Student: Which surface does this nanobody cover on its target, a hydrolase from an unclassified Caudoviricetes virus?

The target sequence is MRILFDLDDTVAHFRRRFDALRAERYPLLTSIVLEDYASFNLWQGRTPEEVAAIDALMNHTGFYRDLEPYEGAVDAVHEVQSMGHEVFFLSAPWVTNPTGASDKYAWVEEHFGLDLAKKLILSRDKTIVAGDVLFDDKHPIPNKHLATWEQVFVDAPYNRDQPGYRIHDWTSDEWKTVLSEIEEDRKEDAERTELLETMGTLPW

The starting nanobody is EVQLVESGGGVVQPGGSLRLSCVASRIILSLSITAWYRQTPGNQRDWLATIRRRGATVYADSVKGRFTVSRDNAKNTVYLQMNSLRPEDTALYYCRDEYYNYWGQGTLVTVSS

A model of the two together, with the target as the first chain:
């Protein structure tokens, strides 16, 4: 299968870095850890002064270069590739960050190597990228009904009410069993469709 | 309507054991993905363990080796066996259908002397 991996809060600790930088530069701005349990959107319910502070943090030079990988994520991605799956990264860039795009390529190269850095796709519309599976914490993904890939949620408070496939961390074999289940579900659906077409009798 | 009903909660001493049950109606748990979560006051629900359609089990590091999830298909019931309980395990325990997003009402576990 072709497996697509989001970066921010899927394999890279976006919110951890954001809150550390916020605590340093805007200590009076409410921690996003408390508010993230309610919303993916960092700007929701904020005053104009808070919005300006969040925008400044999002536009911080080098922000995306300094993200920590999630525990087990690097090993999991390499194992997915070693199992014979085709691996790409698929990330929506924050376009006003002056180093955002280059930081994401440098980050992938640092943690995954140059060959996988060549597999990074930057797009604000993830549905235009063909694939079988997307690991992504985000909800909602705009135009998801147009996607060829199945989303596997990387568990987070803001997506916990969504149905579908889910992993809770990268340190267990959960992602491996989820991929196996997706393959089995697709096989069963294909066999059912073929059976119905073969058994297609005119009603009467 | 789909219902998940947890039971088996109660008060237990540190080092003790409890077995929680999750009985389902209008959904077949052997065709679904069932997980256990717990919640303390003022905190979000924490994932503990999952049993998958074909019986594979996965555990959060915080409970690995102490908690065991299992399923009885004939009874349409998922269990959480909790051993070596600690005061920190005091919480409201939920079962959840992960794929269809159904939650039970929860059962309270209190670990105190």
């Amino acid at each position: 299968m072709r497996i697509l991996f989001d970066l921010d809060d899927t394999v890279a600790h976006f919110r951890r870095r954001f809150d550390a930088l916020r605590a340093e530069r805007y200590p009076l701005l409410t921690s996003i850890v408390l508010e993230d349990y309610a919303s993916f959107n960092l700007w929701q319910g904020r005053t104009p002064e808070e919005v300006a502070a969040i925008d400044a943090l999002m536009n911080h030079t080098g922000f995306y270069r300094d993200l920590e990988p999630y525990e087990g994520a690097v090993d999991a991605v390499h194992e997915v590739q070693s199992m014979g799956h085709e691996v790409f990264f698929l990330s929506a860039p924050w376009v006003t960050n002056p180093t955002g795009a280059s930081d994401k390529y440098a980050w992938v190269e640092e943690h995954f190597g140059l060959d996988l850095a060549k597999k990074l796709i930057l797009s604000r519309d993830k549905t235009i990228v063909a694939g079988d599976v997307l690991f992504d914490d985000k909800h909602p993904i705009p135009n998801k009904h147009l996607a060829t890939w199945e989303q596997v949620f990387v568990d987070a408070p803001y997506n916990r009410d969504q149905p579908g496939y889910r992993i809770h961390d990268w340190t267990s074999d959960e992602w491996k069993t989820v991929l196996s289940e997706i393959e089995e579900d697709r096989k069963e659906d294909a066999e059912r469709t073929e059976l119905l077409e073969t058994m297609g009798t005119l009603p009467w | 309507e789909v219902q998940l009903v947890e039971s088996g909660g109660g008060v237990v001493q540190p080092g003790g054991s409890l077995r929680l049950s999750c009985v389902a109606s209008r959904i077949i748990l052997s065709l679904s993905i069932t997980a256990w979560y717990r919640q303390t006051p003022g905190n979000q629900r924490d994932w503990l363990a999952t049993i998958r359609r074909r019986g594979a089990t996965v555990y959060a590091d915080s409970v690995k080796g102490r908690f065991t999830v299992s399923r009885d298909n004939a009874k349409n019931t998922v269990y959480l066996q909790m051993n070596s309980l600690r005061p920190e395990d005091t919480a409201l325990y939920y079962c959840r259908d992960e794929y269809y997003n159904y939650w039970g009402q929860g059962t309270l576990v209190t670990v105190s002397s």

Tutor: It covers a stretch of loop and the acidic helix that follows. With each chain numbered sequentially, rather than by an antibody scheme, the binder's CDR3 lies along the target loop from R160 to Y165. Its framework meets target H168, and its CDR2 faces target E174, E181 and D185 on the helix. All structures and binding changes here are computed, not measured, and come from a model's assessment of each variant's interface.

Student: The first round swaps a CDR3 residue, Y99W. Does the nanobody bind the target better or worse for it?

Tutor: Better, by prediction. Binder Y99 rests against target G164 and Y165, with a backbone hydrogen bond to G164. Tryptophan keeps the packing, though that bond is absent in this model. Glycine has no side chain, so a broad ring can lie close to it, which may explain the gain. Elsewhere, binder R52 reaches target T177 and binder R54 forms a salt bridge with target D185, while binder Q44 leaves target P157. We carry Y99W forward in the parent sequence, the best design so far.

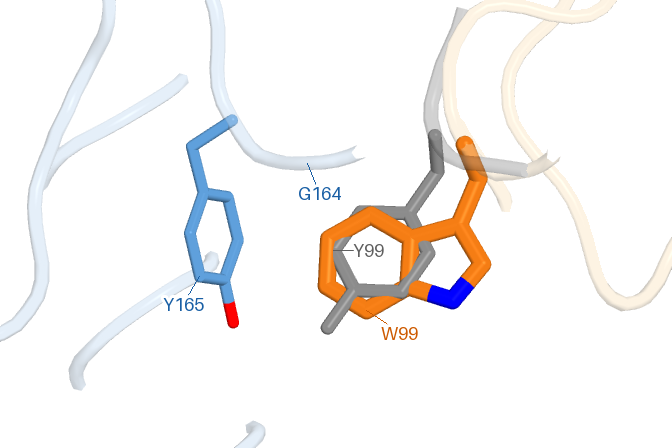
Y99W beside target G164 and Y165, with the old side chain in gray, the new one in orange and target residues in blue. These views use one predicted model apiece and draw its polar contacts as dashes; only those that persist from model to model count as bonds in the text.

Student: Would N101D, also in CDR3, be preferred over the parent sequence?

Tutor: No, the parent is predicted to bind far better. Binder N101 sits against target D161 and hydrogen bonds to its backbone. Aspartate has nearly the same shape, but it cannot donate that bond and brings a negative charge up to an acidic residue. Either could matter, but the variant has no reliable docked position to inspect.

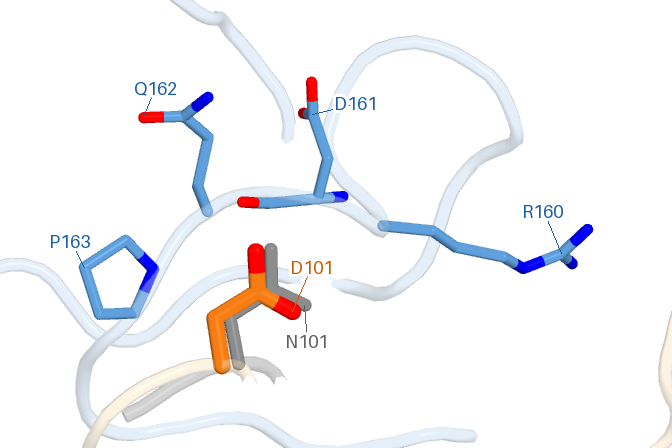
N101D with target R160, D161, Q162 and P163.

Student: Is there any binding penalty from N101K?

Tutor: Yes, a large predicted one, and again the binder finds no convincing placement. A positive charge might seem a good match for target D161, so simple repulsion cannot account for both results. More likely, the short, neutral amide of asparagine fits the target backbone in a way that neither replacement can. The parent keeps N101.

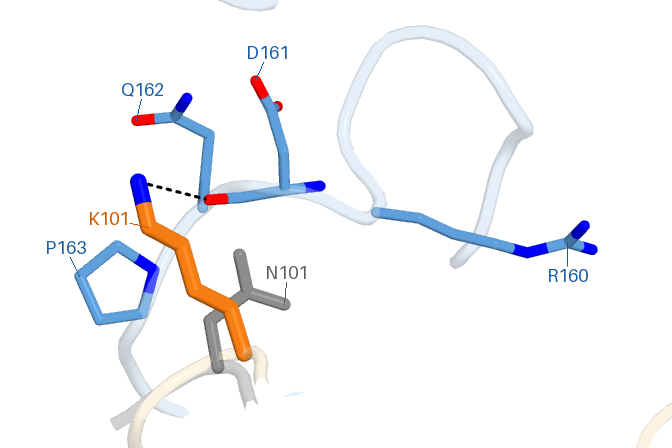
N101K with target R160, D161, Q162 and P163.

Student: What does V58N in CDR2 do to the strength of the complex?

Tutor: It strengthens it in the model. Binder V58 only leans on target E174 and T177, near the start of the helix. Asparagine keeps that contact and adds hydrogen bonds to target D173 and T177. A small polar side chain seems to make better use of this polar patch than a hydrophobic one. Although binder R52 loses some packing against target E181, V58N joins Y99W in the parent sequence.

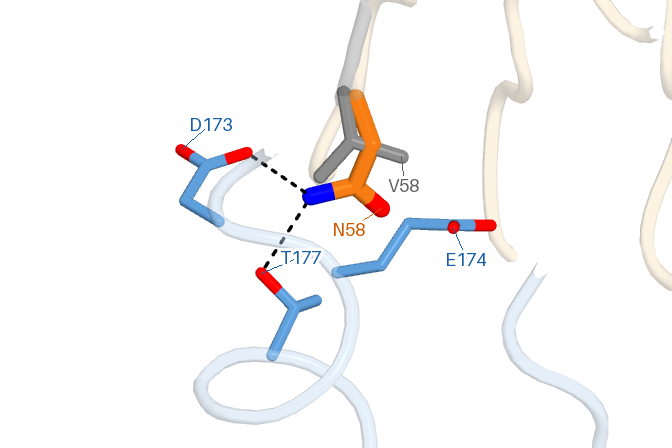
V58N with target D173, E174 and T177.

Student: On this updated parent, does N101D leave the nanobody holding the target more tightly or less?

Tutor: Far less tightly, the prediction says, with no dependable pose. The swap again removes the amide that bonds to the backbone of target D161. The added bonds at binder position 58 apparently cannot make up for it, so the parent is unchanged.

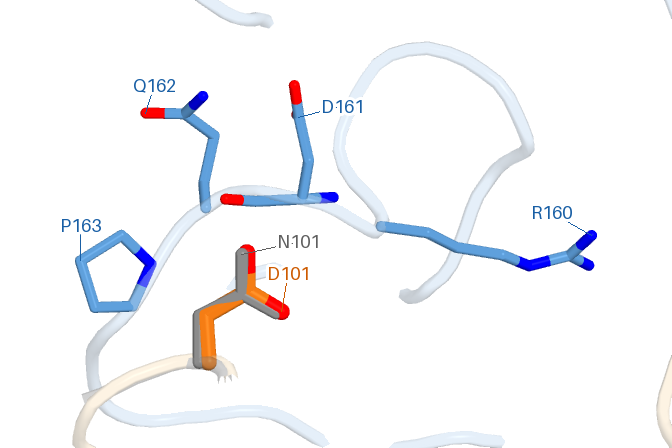
N101D in the Y99W+V58N background, with target R160, D161, Q162 and P163.

Student: Would the N101E variant engage the target better than the parent does?

Tutor: No, the parent is expected to bind much better, and the model cannot place this variant with confidence. Glutamate reaches farther than aspartate but still has no donor for the backbone of target D161. Every charged replacement tried here loses the pose, which suggests a need for the neutral amide. N101 stays.

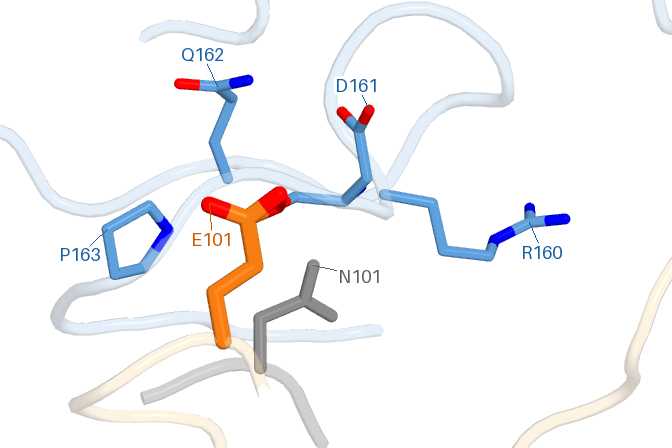
N101E with target R160, D161, Q162 and P163.

Student: Does W99M carry any binding penalty?

Tutor: Yes, it is predicted to bind worse. Binder W99 lies against target G164 and Y165, whereas methionine only grazes target P163 and G164 and loses Y165. Being hydrophobic is apparently not enough, and a flexible chain probably cannot cover this surface as a flat ring does. The parent keeps W99.

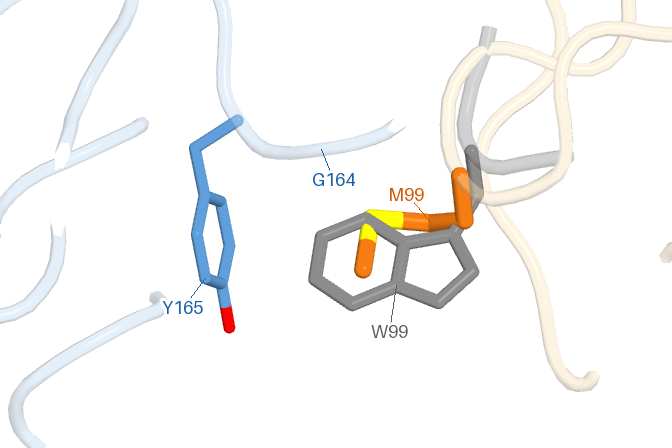
W99M beside target G164 and Y165.

Student: How does R96P, at the base of CDR3, affect the strength of the complex?

Tutor: It weakens the modelled complex greatly. Binder R96 hydrogen bonds to the backbone of target R160, though it also sits near the like charge of target R166. Proline removes that repulsion but makes no lasting contact with the target. Binder W47 gains a hydrogen bond to target H168, while binder R52 slips off target T177. The lost bond to R160 is a likely cause, and proline may also distort the start of CDR3. R96 stays.

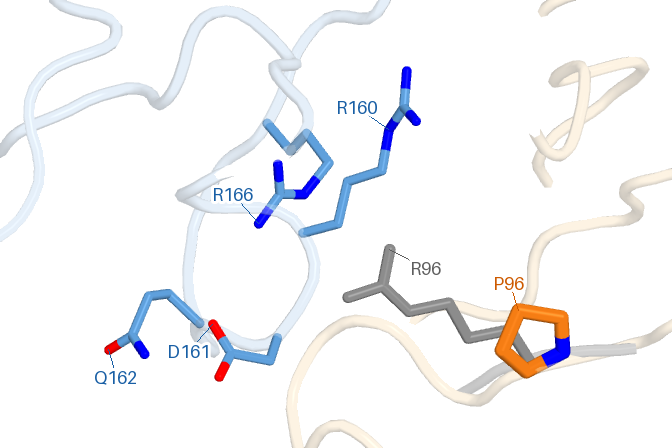
R96P with target R160, D161, Q162 and R166.

Student: Is binding better or worse with Y59F in CDR2?

Tutor: Neither, as predicted binding is about equal. Binder Y59 only brushes target S172, and phenylalanine does the same. The hydroxyl seems to contribute little at this edge of the interface, and the parent is unchanged.

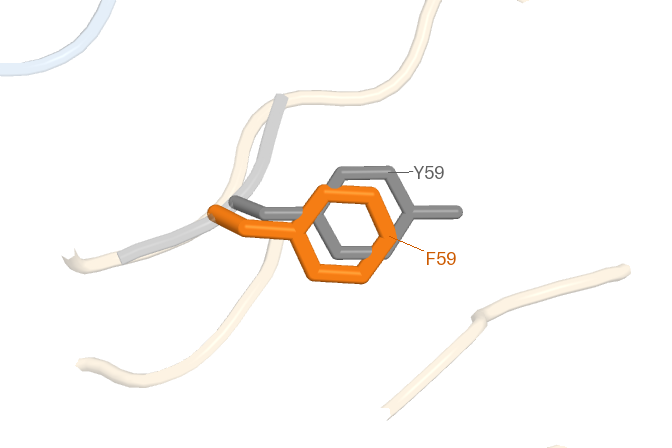
Y59F, with no target residue near enough to be drawn.

Student: Would R52S in CDR2 be preferred over the parent sequence?

Tutor: Yes, it is predicted to bind better. Binder R52 lies against target T177 and forms a salt bridge with target E181. Serine gives those up, but nestles against E181 and hydrogen bonds to it. Its neighbours gain too: binder I33 packs against target Y165, binder R53 hydrogen bonds to that tyrosine, and binder R54 settles against E181. The bulky arginine may have been keeping them from seating closely, at a cost greater than its salt bridge was worth. The parent sequence becomes Y99W+V58N+R52S.

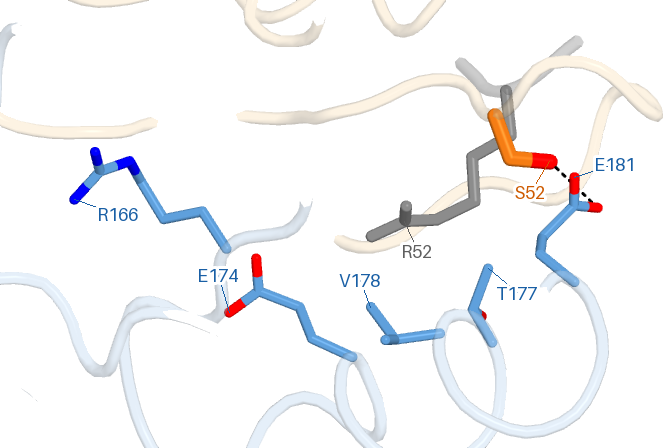
R52S with target R166, E174, T177, V178 and E181.

Student: Is there any penalty for R96K?

Tutor: None is predicted, and no bonus either. In this parent, binder R96 hydrogen bonds to the backbones of target R160 and Q162. Lysine keeps the bond to R160, drops the one to Q162 and remains near target R166. Meanwhile binder E98 trades its hydrogen bond with target H168 for a salt bridge with R166. Taken with the proline result, this suggests that a long donor reaching R160 is enough. The parent retains arginine.

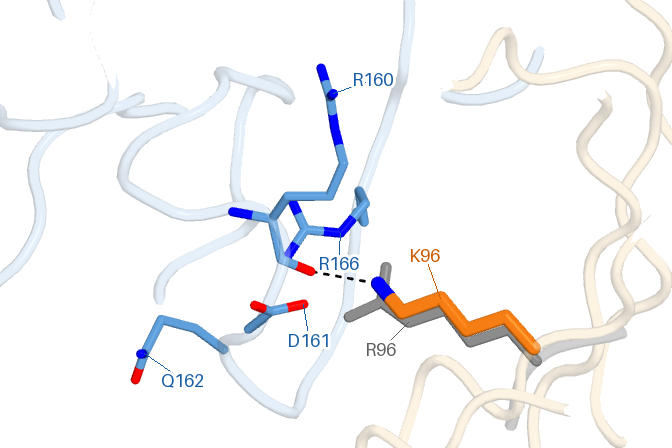
R96K with target R160, D161, Q162 and R166.

Student: What does S52A do to the strength of the complex?

Tutor: Nothing notable, by prediction. Alanine still sits against target E181 but cannot make the serine's hydrogen bond. That bond therefore looks dispensable, and the earlier gain at binder position 52 probably comes from having a small side chain there. The parent stays with serine.

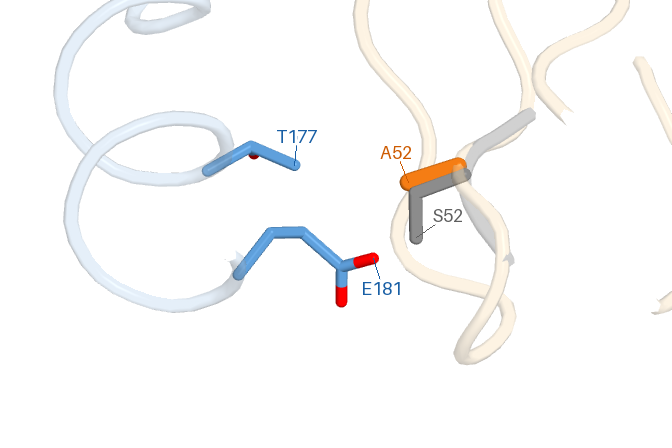
S52A beside target T177 and E181.

Student: With R54Q in CDR2, does the nanobody bind better or worse than the parent?

Tutor: Far worse in the prediction, which yields no trustworthy pose. Binder R54 lies along target E181 and E184 and forms salt bridges with target E181, D185 and E188. These acids line up on successive turns of the helix, where a long, positive side chain can reach between them. Glutamine is shorter and neutral, so the loss of that charge pairing is the likely cause. R54 stays.

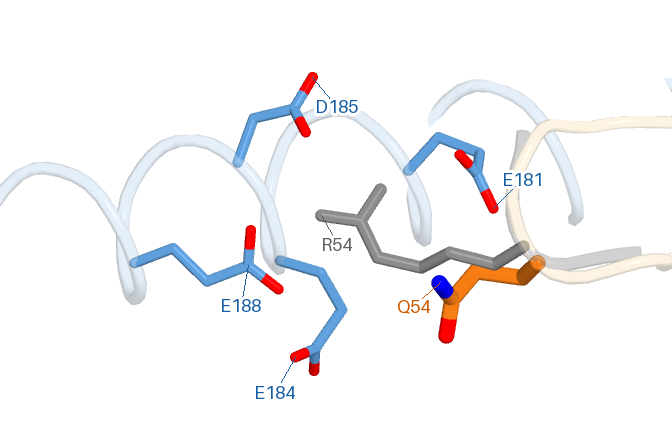
R54Q laid onto the earlier design's pose, with target E181, E184, D185 and E188.

Student: Would W99F be preferred over the parent for engaging the target?

Tutor: No, neither is expected to bind better. In the current parent, binder W99 packs against target G164 and Y165 and also shows the backbone hydrogen bond to G164. Phenylalanine preserves all of this. Binder Q44 regains target P157, while binder E98 loses its own backbone bond to G164. Set beside methionine, this points to the value of an aromatic ring, though the contacts do not explain why tyrosine trails tryptophan in the starting background. The parent keeps W99.

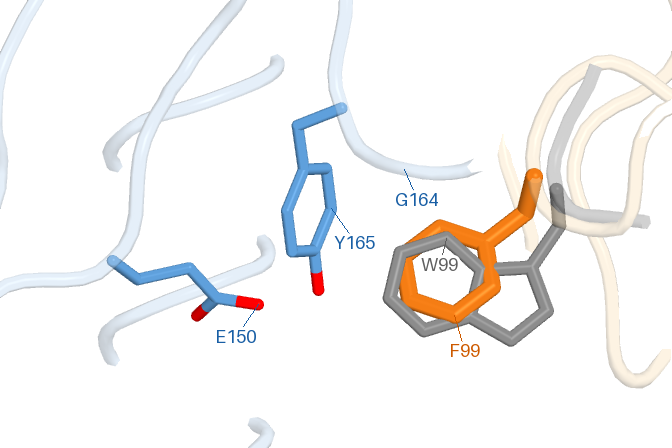
W99F with target E150, G164 and Y165.

Student: Does N58H bring any binding penalty?

Tutor: Yes, predicted binding is weaker. Binder N58 here hydrogen bonds to target T177 and to the backbones of target S172 and D173. Histidine keeps the bond to T177 and packs against D173, E174 and T177, but loses the backbone bonds. Elsewhere, binder Q44 and W47 gain contacts with target P157 and H168 respectively, while binder S52 loses packing on target E181 and binder D61 loses its bond to target T171. The compact amide probably reaches backbone groups that the ring cannot, so N58 stays.

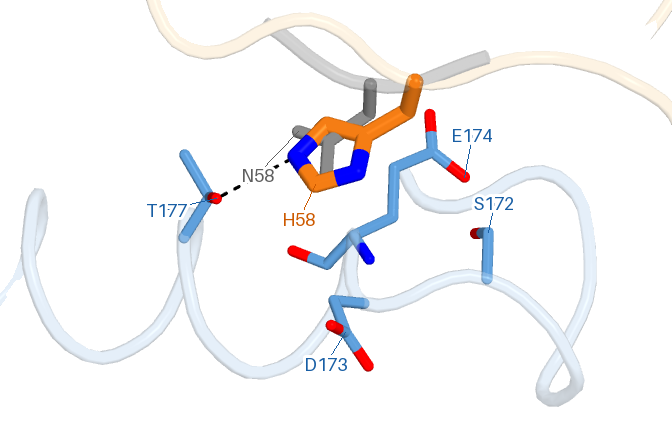
N58H with target S172, D173, E174 and T177.

Student: Which design comes out best overall?

Tutor: Y99W+V58N+R52S, which is predicted to bind far better than the starting nanobody and has a confidently modelled interface.

Its sequence is EVQLVESGGGVVQPGGSLRLSCVASRIILSLSITAWYRQTPGNQRDWLATISRRGATNYADSVKGRFTVSRDNAKNTVYLQMNSLRPEDTALYYCRDEWYNYWGQGTLVTVSS

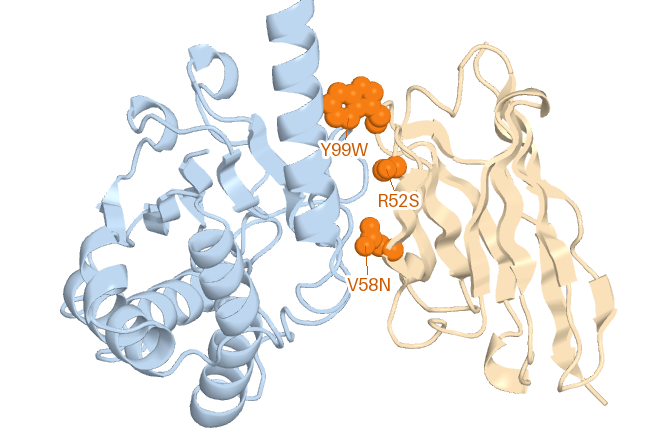
The whole final complex, with the target in pale blue, the binder in pale orange and the side chains that differ from the start as orange spheres.

Student: So what does this target want from a binder?

Tutor: Along the target loop, the predictions favor side chains that meet the backbone. That means asparagine at binder position 101 for target D161, arginine or lysine at 96 for target R160, and tryptophan or phenylalanine at 99 over target G164 and Y165. Along the helix, they favor asparagine at binder position 58 for target S172, D173 and T177, a small residue such as serine or alanine at 52, and arginine at 54 for target E181, D185 and E188. Binder Y37, W47 and R53 also sit in the interface, but their importance is untested.

The predictions argue against charged residues at binder position 101, proline at 96, methionine at 99, valine or histidine at 58, and glutamine in place of R54. They also suggest that placement matters for positive charge on this acidic surface, since arginine is favored at 54 while a small neutral residue does better at 52.